# Designing a minibinder for ribosomal protein bL21

The target was large ribosomal subunit protein bL21 from Legionella pneumophila.

Target sequence: MYAVIKTGGKQYTVKEGDVLKIEMLPENVGNEIKFSEVLMLVDGDKVTCGTPFVAKATVKAEVLDHGRHKKVKIIKFRRRKHHMKQMGHRQYYSQVKITAIGK

Starting minibinder: GFRELRRRLLESPEFLRAFRRILEKYLGKSAEERGDAWERDIERLARRFAPGMEEEARQLREILVAFLNVAFKEGRSPERIMAMFRRWLAQQ

Folding the sequences together gives this model.
Amino acid sequence: MYAVIKTGGKQYTVKEGDVLKIEMLPENVGNEIKFSEVLMLVDGDKVTCGTPFVAKATVKAEVLDHGRHKKVKIIKFRRRKHHMKQMGHRQYYSQVKITAIGK
Amino acid sequence: GFRELRRRLLESPEFLRAFRRILEKYLGKSAEERGDAWERDIERLARRFAPGMEEEARQLREILVAFLNVAFKEGRSPERIMAMFRRWLAQQ
């Protein structure tokens, strides 16, 4: 079973046991967190989508680490300074482990 | 509202073909090759088929993006994703 969650303005497709990097969270390493903004639950061929969020659905995760993204490769433009300004805010992440998905 | 929009979209071959074209365009590509162009294509699709319905277009965009993200993660065929999407459109 998968869930699509929204956090930090971005969507993530997750399942129980996944370890992933997401937009930085304020919680400390070791804390359990709950994502309530669940857009979709997918269980085989059964799809439950919210309008916009699935009622009573939560995804639980544990914060494993916080860090900073390595600089990514950038497609060059004639006026690079505009692109760099847009790239500056994607530097921090939280690494989380998905521990439960449910309604 | 959004329920009425979903019903209209299910009955719109033009919409379903346009969404399928987006799936076919991006499902064979790596994340680097896709960049963020697919999100812009989805935004454009949602606006085209929900004109004057700002909130519904936003909700449609979010759900379409969710289907694409599932497709990318699982490597499901466009056909399978379209089947899932049509079933969802038909739900009450």

Every structure and binding effect here, however plausible, was computed rather than measured.

## Step 1: R76->E

The first substitution reversed the charge of binder loop residue R76, which only grazed the target's V42 and G44.

In summary, the prediction was a neutral change, and the starting design remained the reference. The glutamate brushed the target's Y2. Binder E74 gained a salt bridge to target K15 and binder R80 a hydrogen bond to the G44 backbone, while binder K73 slipped off Y2. These shifts may have cancelled out.

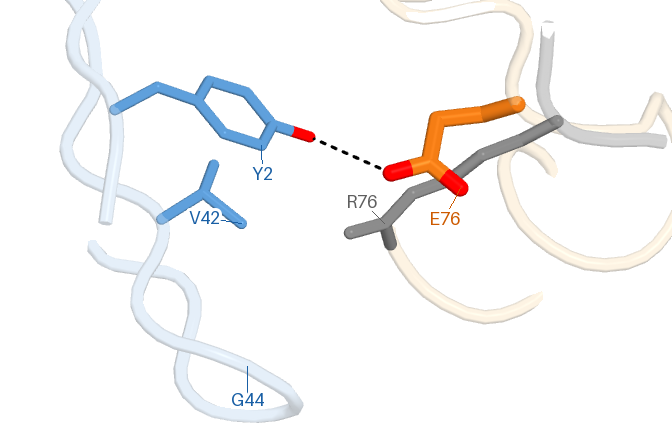
R76->E near target Y2, V42 and G44, with the old side chain in gray, the new one in orange and target residues in blue. Here and below, any dashes link polar atoms that lie close in one sampled model; only those that persist from model to model count as bonds in the text.

## Step 2: F67->Y/K73->F/E74->R/M84->K

Binder F67 and M84 both rested on the target's V47, with F67 also against M40. Binder K73 and E74 lay against target Y2, and K73 also reached T13 and formed a salt bridge with D18.

The set appeared detrimental to predicted binding and was dropped. No reliable pose emerged. Bringing a hydroxyl and a charge to a nonpolar patch may have been costly, but no single substitution could be blamed.

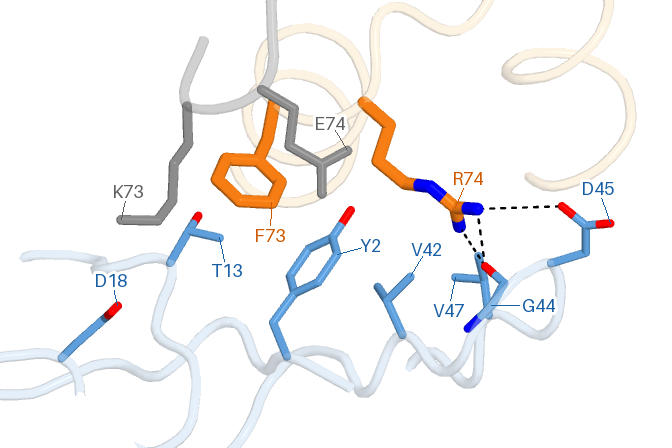
K73->F and E74->R, with target residues including Y2, T13 and D18.

## Step 3: E62->R

E62, on the binder's fourth helix, lay against the target's K6, formed a salt bridge with it and made a backbone hydrogen bond to target Q11.

The call here was that predicted binding stayed flat, so the reference stood. Arginine traded those interactions for packing on target L39. Binder V65 and A66 lost contacts with Q11, while binder M84 met target D45. The new packing perhaps made up for the losses.

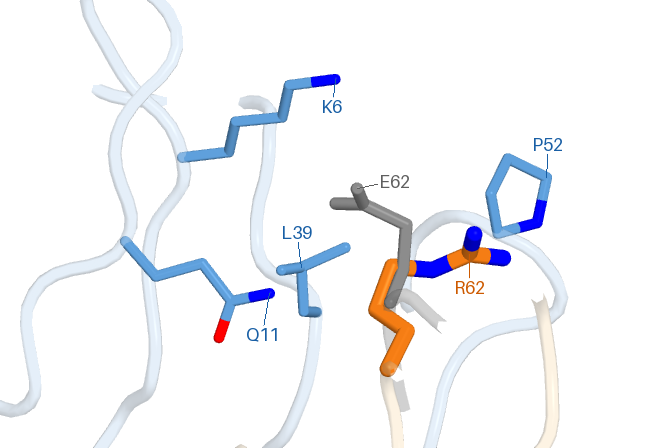
E62->R among target K6, Q11, L39 and P52.

## Step 4: A66->V

Binder A66, a turn further along that helix, sat against the target's V4 and made a backbone hydrogen bond to Q11.

The predicted result was a setback, and alanine stayed. The variant could not be placed with confidence. Valine branches right beside the backbone, so it probably crowded a spot where the helix ran close to the target's strands.

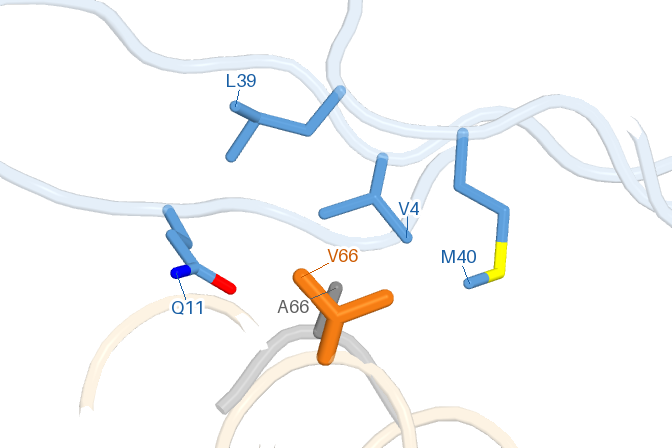
A66->V beside target V4, Q11, L39 and M40.

## Step 5: A66->E/V70->F/E74->F/R76->E

Binder A66 contacted the target's V4 and Q11, and binder E74 contacted Y2. Binder V70 lightly touched target V4, T13, M40 and V42, while R76 skimmed V42 and G44.

This combination looked strongly detrimental in the prediction, had no dependable pose and was discarded. R76->E had been neutral alone, which cast suspicion on the others. A charge at 66 or a bulky ring at 70 could have kept the helix from seating.

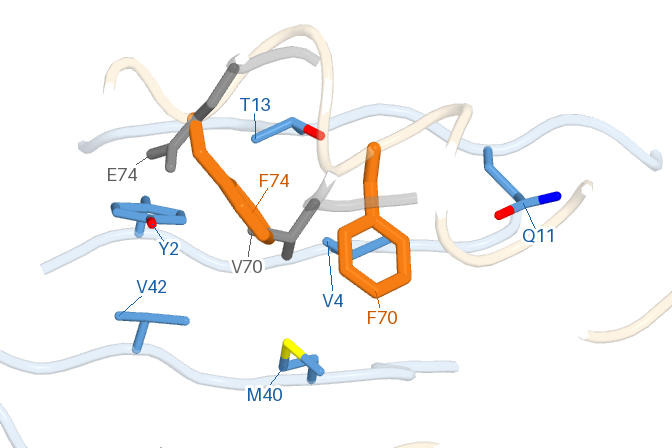
V70->F and E74->F, with target Y2, V4, Q11, T13, M40 and V42.

## Step 6: P51->R/E62->D/L64->R/K73->E

Binder P51 and L64 had no lasting contact with the target. Binder E62 engaged the target's K6 and Q11, and binder K73 engaged Y2, T13 and D18.

Predicted binding went down, leaving the reference unchanged. With no trustworthy pose, the cause stayed open. Glutamate at 73 might have repelled target D18, or the arginines might have unsettled the binder's own fold.

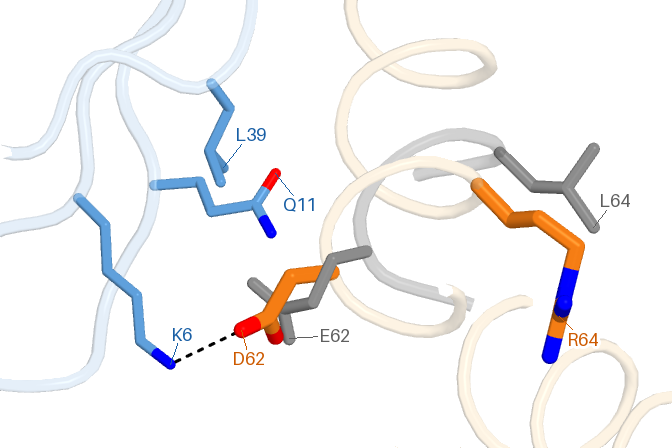
E62->D and L64->R, shown with target K6, Q11 and L39.

## Step 7: F2->W

F2, in the binder's first helix, made no consistent contact with the target.

The larger ring amounted to a neutral change in the prediction and was not kept. Tryptophan did reach the target's T51, but that contact, probably a peripheral one, seemed to add little.

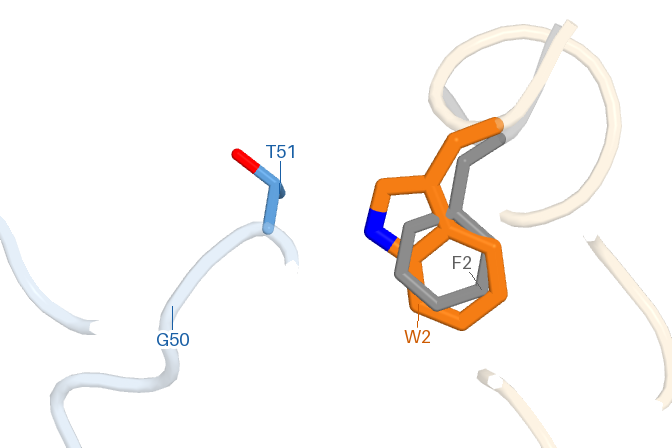
F2->W next to target G50 and T51.

## Step 8: Q59->L/V65->R/A66->R/E74->K

Binder Q59 grazed the target's P52. Binder V65 leaned on target Q11, A66 on V4 and E74 on Y2.

These substitutions appeared to harm predicted binding and were set aside. L59 met target T51, K74 stayed on Y2 and R65 only brushed Q11. R66 lay across target L39 and M40, hydrogen bonding to the backbones of L39 and G50.

However, binder E62 lost its bonds to K6 and Q11, and binder R87 lost its hydrogen bond to the target's D45 backbone. Making room for a long side chain at 66 may have cost more than it returned, though the effect was not isolated.

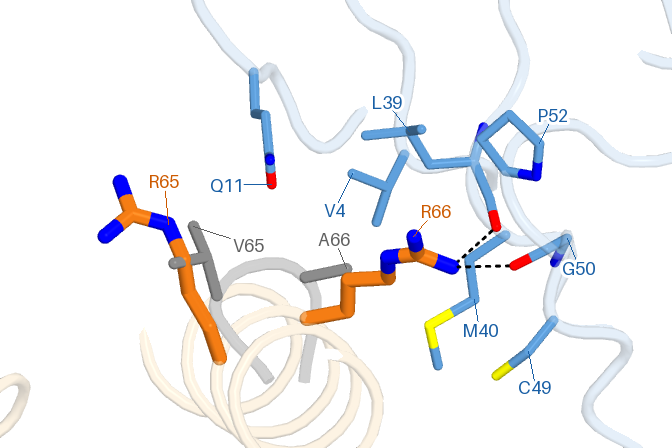
A66->R and V65->R, with target residues including V4, Q11, L39, M40 and G50.

## Step 9: V65->Q/N69->R

Binder V65 rested on the target's Q11, while N69, one turn away, made only glancing contact with Q11 and T13.

The call for this pair was that predicted binding rose, and it became the reference. R69 lay along Q11 and hydrogen bonded to it, whereas Q65 hardly reached it. Binder A66, V70 and W88 gained packing on target L39, M40 and T51, respectively.

The helix seemed to sit more snugly, which may have outweighed losing the salt bridge from binder K73 to D18 and the hydrogen bond from binder R87 to D45.

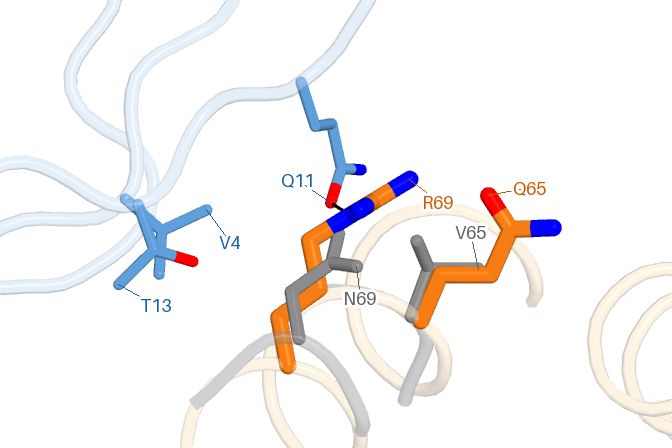
N69->R and V65->Q near target V4, Q11 and T13.

## Step 10: Q65->E/A66->N/F67->K/R76->Y

In the new reference, binder Q65 brushed the target's Q11, A66 nestled against V4, L39 and M40, and F67 covered M40 and C49. Binder R76 hydrogen bonded to the backbone of target G44.

The prediction was a large setback with no convincing pose, and none of the substitutions was kept. Putting polar and charged side chains at 66 and 67, against a hydrophobic surface, was a plausible cause.

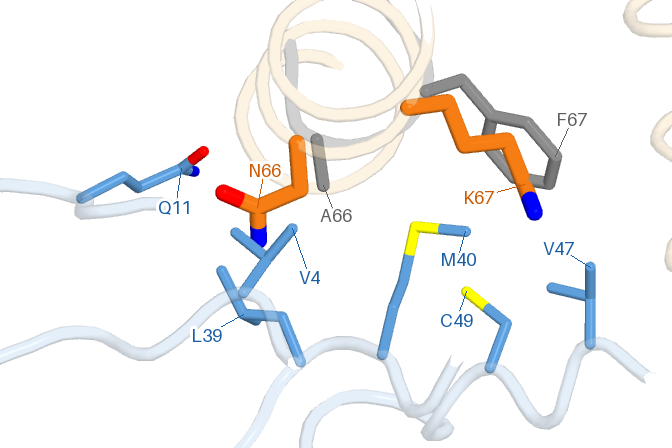
A66->N and F67->K laid onto the earlier design's pose, with target V4, Q11, L39, M40, V47 and C49.

## Step 11: R69->L

Binder R69 both packed against the target's Q11 and hydrogen bonded to it.

Leucine appeared beneficial to predicted binding and joined the reference. It kept the packing without the hydrogen bond, and binder Q65 settled onto Q11 too, although binder V70 lost touch with target V42. Covering Q11 apparently mattered more here than bonding to it, and leucine can do that with less flexibility to give up than arginine.

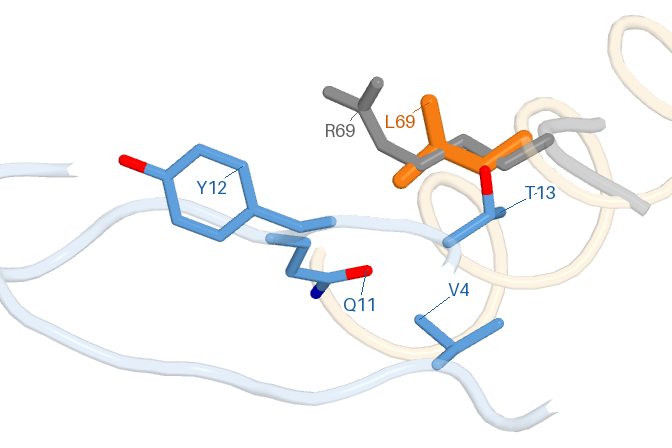
R69->L with target V4, Q11, Y12 and T13.

## Step 12: K73->A

Binder K73 stretched across the target's Y2 and T13.

Predicted binding fell sharply, so lysine stayed. Alanine still touched T13 but no longer reached Y2, and binder E62 lost its packing on target K6. Since the D18 salt bridge was already absent from the reference, lysine's value probably lay in its long hydrocarbon stem covering the tyrosine.

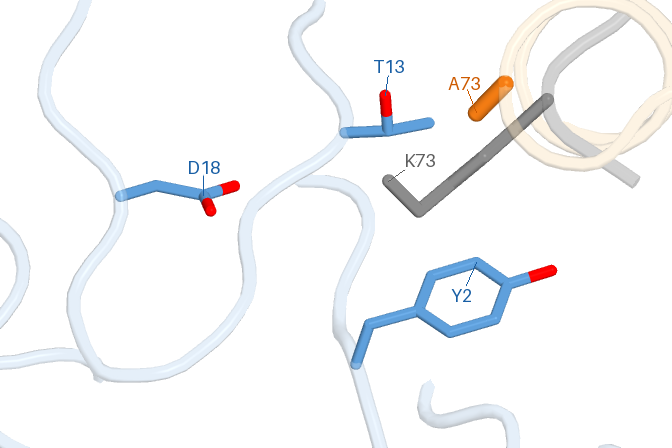
K73->A near target Y2, T13 and D18.

## Step 13: A66->I

Binder A66 filled the space between the target's V4, L39 and M40 and made a backbone hydrogen bond to Q11.

The computed outcome was a major setback, and the reference held. As with valine, no credible pose was found. Both residues are hydrophobic like this patch, so their bulk and branching were the likely problem.

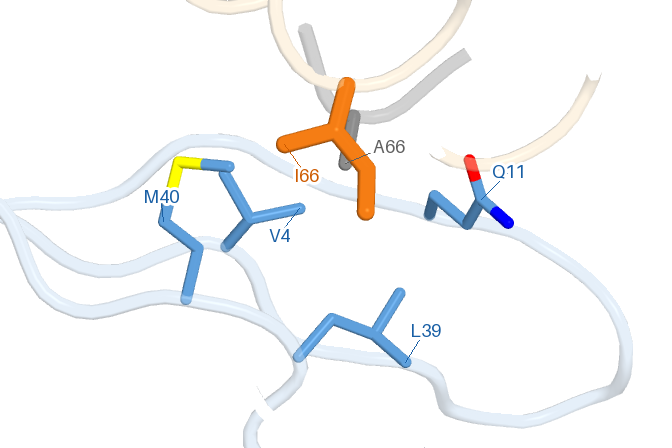
A66->I among target V4, Q11, L39 and M40.

## Step 14: Q59->H

Binder Q59 made only faint contact with the target's P52.

Histidine looked detrimental to predicted binding and was not adopted. Its ring did pack against P52, but binder Q65 came away from target Q11 and binder V70 from M40. A gain at one end of the helix may have loosened the fit further along.

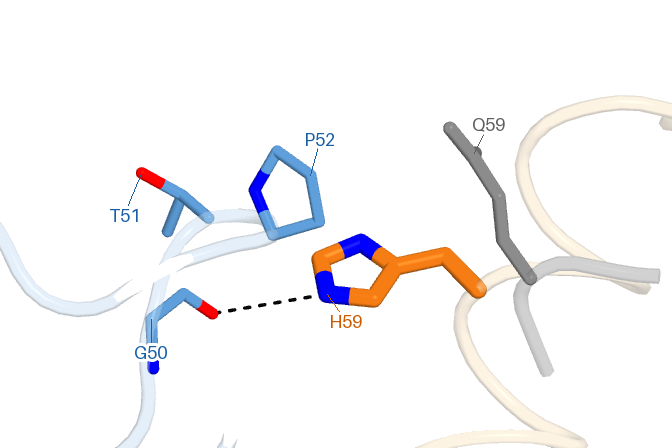
Q59->H beside target G50, T51 and P52.

## Step 15: E62->D

This substitution shortened binder E62, which packed and formed a salt bridge with the target's K6 and made a backbone hydrogen bond to Q11.

The call was a large rise in predicted binding, making this the reference. Aspartate kept all those interactions. Binder Q65 switched from packing on Q11 to hydrogen bonding with it, and R61 replaced R58 as the binder's positive charge near K6.

The contacts did not fully explain so large a gain, though a shorter side chain may have held the same geometry with less strain. The same substitution had been in the unsuccessful set of step 6, where its companions or the earlier background may have masked it.

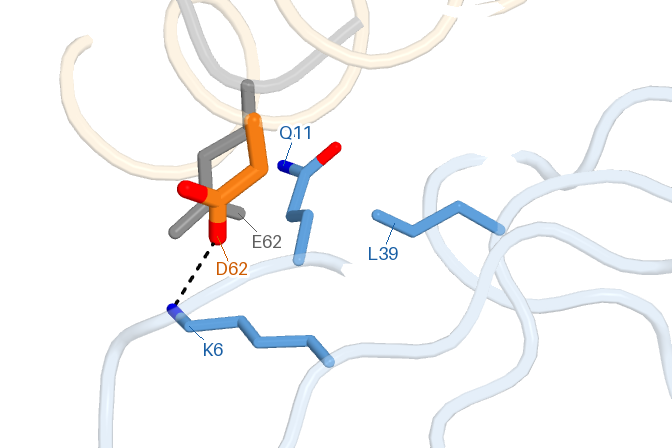
E62->D with target K6, Q11 and L39.

## Step 16: F2->P

By now, binder F2 rested against the target's T51.

Proline came out as a neutral change in the prediction, and phenylalanine was retained. The T51 contact disappeared at no clear cost. Together with the tryptophan result, this suggested that position 2 contributed little.

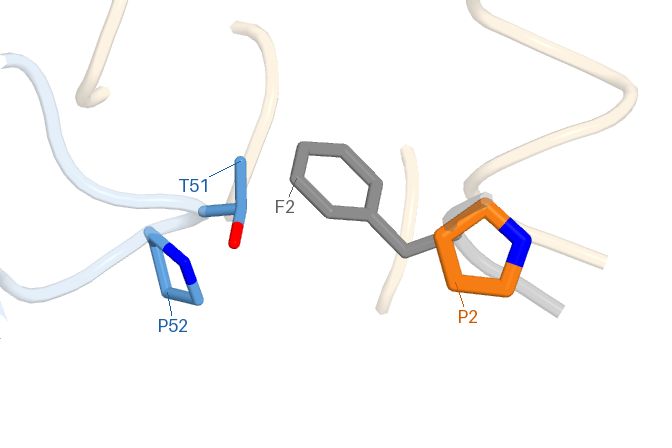
F2->P near target T51 and P52.

## Step 17: F2->M/Q59->V/A66->Q/R76->V

Binder F2 and Q59 lay against the target's T51 and P52, respectively. Binder A66 occupied its niche by target V4, L39, M40 and Q11, and R76 bonded to the G44 backbone.

The set appeared highly detrimental to predicted binding and was dropped. The pose shifted, and M2, V59 and V76 made no lasting target contacts. Q66 kept L39 and M40 but lost V4 and Q11, while binder D62 let go of target K6.

New contacts from binder F67, L69 and K73 to target V47, T13 and D18 did not compensate. Extra bulk at 66 was again a suspect, though not the only one.

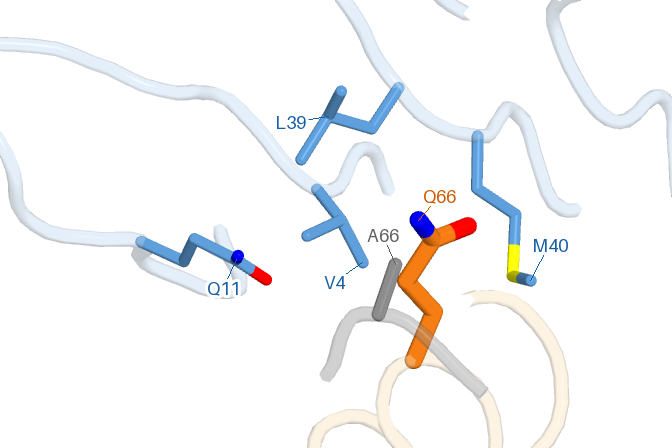
A66->Q with target V4, Q11, L39 and M40.

## Step 18: Q59->D/L64->M/Q65->L/L68->M

Binder Q59 packed against the target's P52, and binder Q65 hydrogen bonded to Q11. Neither L64 nor L68 of the binder had a persistent target contact.

Predicted binding went up, and the whole set entered the reference. D59 stayed on P52, L65 only grazed Q11, and the methionines made no steady contact with the target. The contacts did not account for the gain. Better packing within the binder was possible, but no individual substitution could be credited.

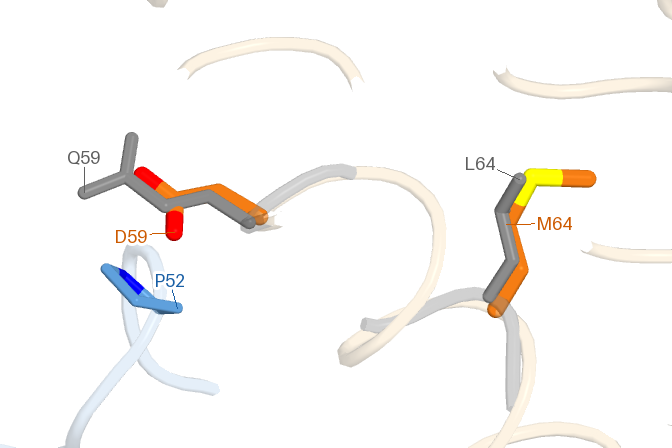
Q59->D and L64->M, shown with target P52.

## The final design

The best design overall came from step 18: GFRELRRRLLESPEFLRAFRRILEKYLGKSAEERGDAWERDIERLARRFAPGMEEEARDLRDIMLAFMLVAFKEGRSPERIMAMFRRWLAQQ

It differed from the start by Q59->D/E62->D/L64->M/V65->L/L68->M/N69->L. Its predicted binding was far better, and its interface was modelled with confidence.

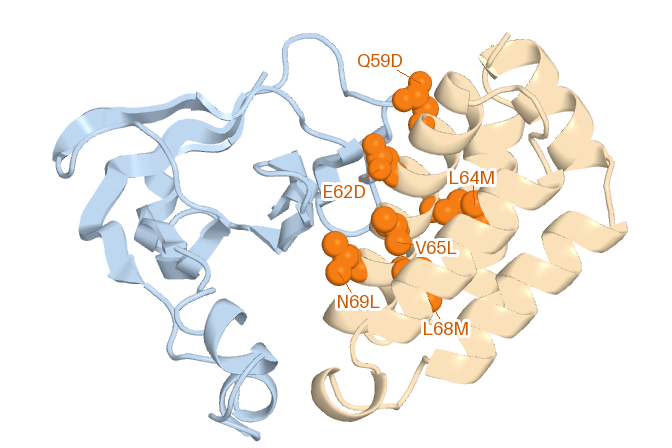
The whole final complex, with the target in pale blue, the binder in pale orange and side chains that differ from the start as orange spheres.

## What this target wants from a binder

The predictions favored a helix lying close against the target's strands, with alanine at binder position 66 fitting against target V4, L39 and M40. Hydrophobic binder residues surrounded it: I63 on target C49 and P52, F67 on M40 and C49, and V70 on M40. From the next helix, M84 covered target V47, and W88 covered C49 and T51. Most of these neighbors were never varied alone, so their support came mainly from the modelled contacts.

Along the helix, the predictions favored a short acidic side chain at 62 for the target's K6, leucine at 69 to cover Q11, and a long side chain such as lysine at 73 to span Y2 and T13. Binder E74, R76 and R80 added polar links to target Y2, G44 and D45, while position 2 was tolerant.

The clearest things to avoid were enlarging position 66 and trimming 73 to alanine. Histidine at 59 also fared poorly, as did the sets that made 67 more polar. A new contact at the edge was not enough to improve predicted binding when the central helix lost some of its fit.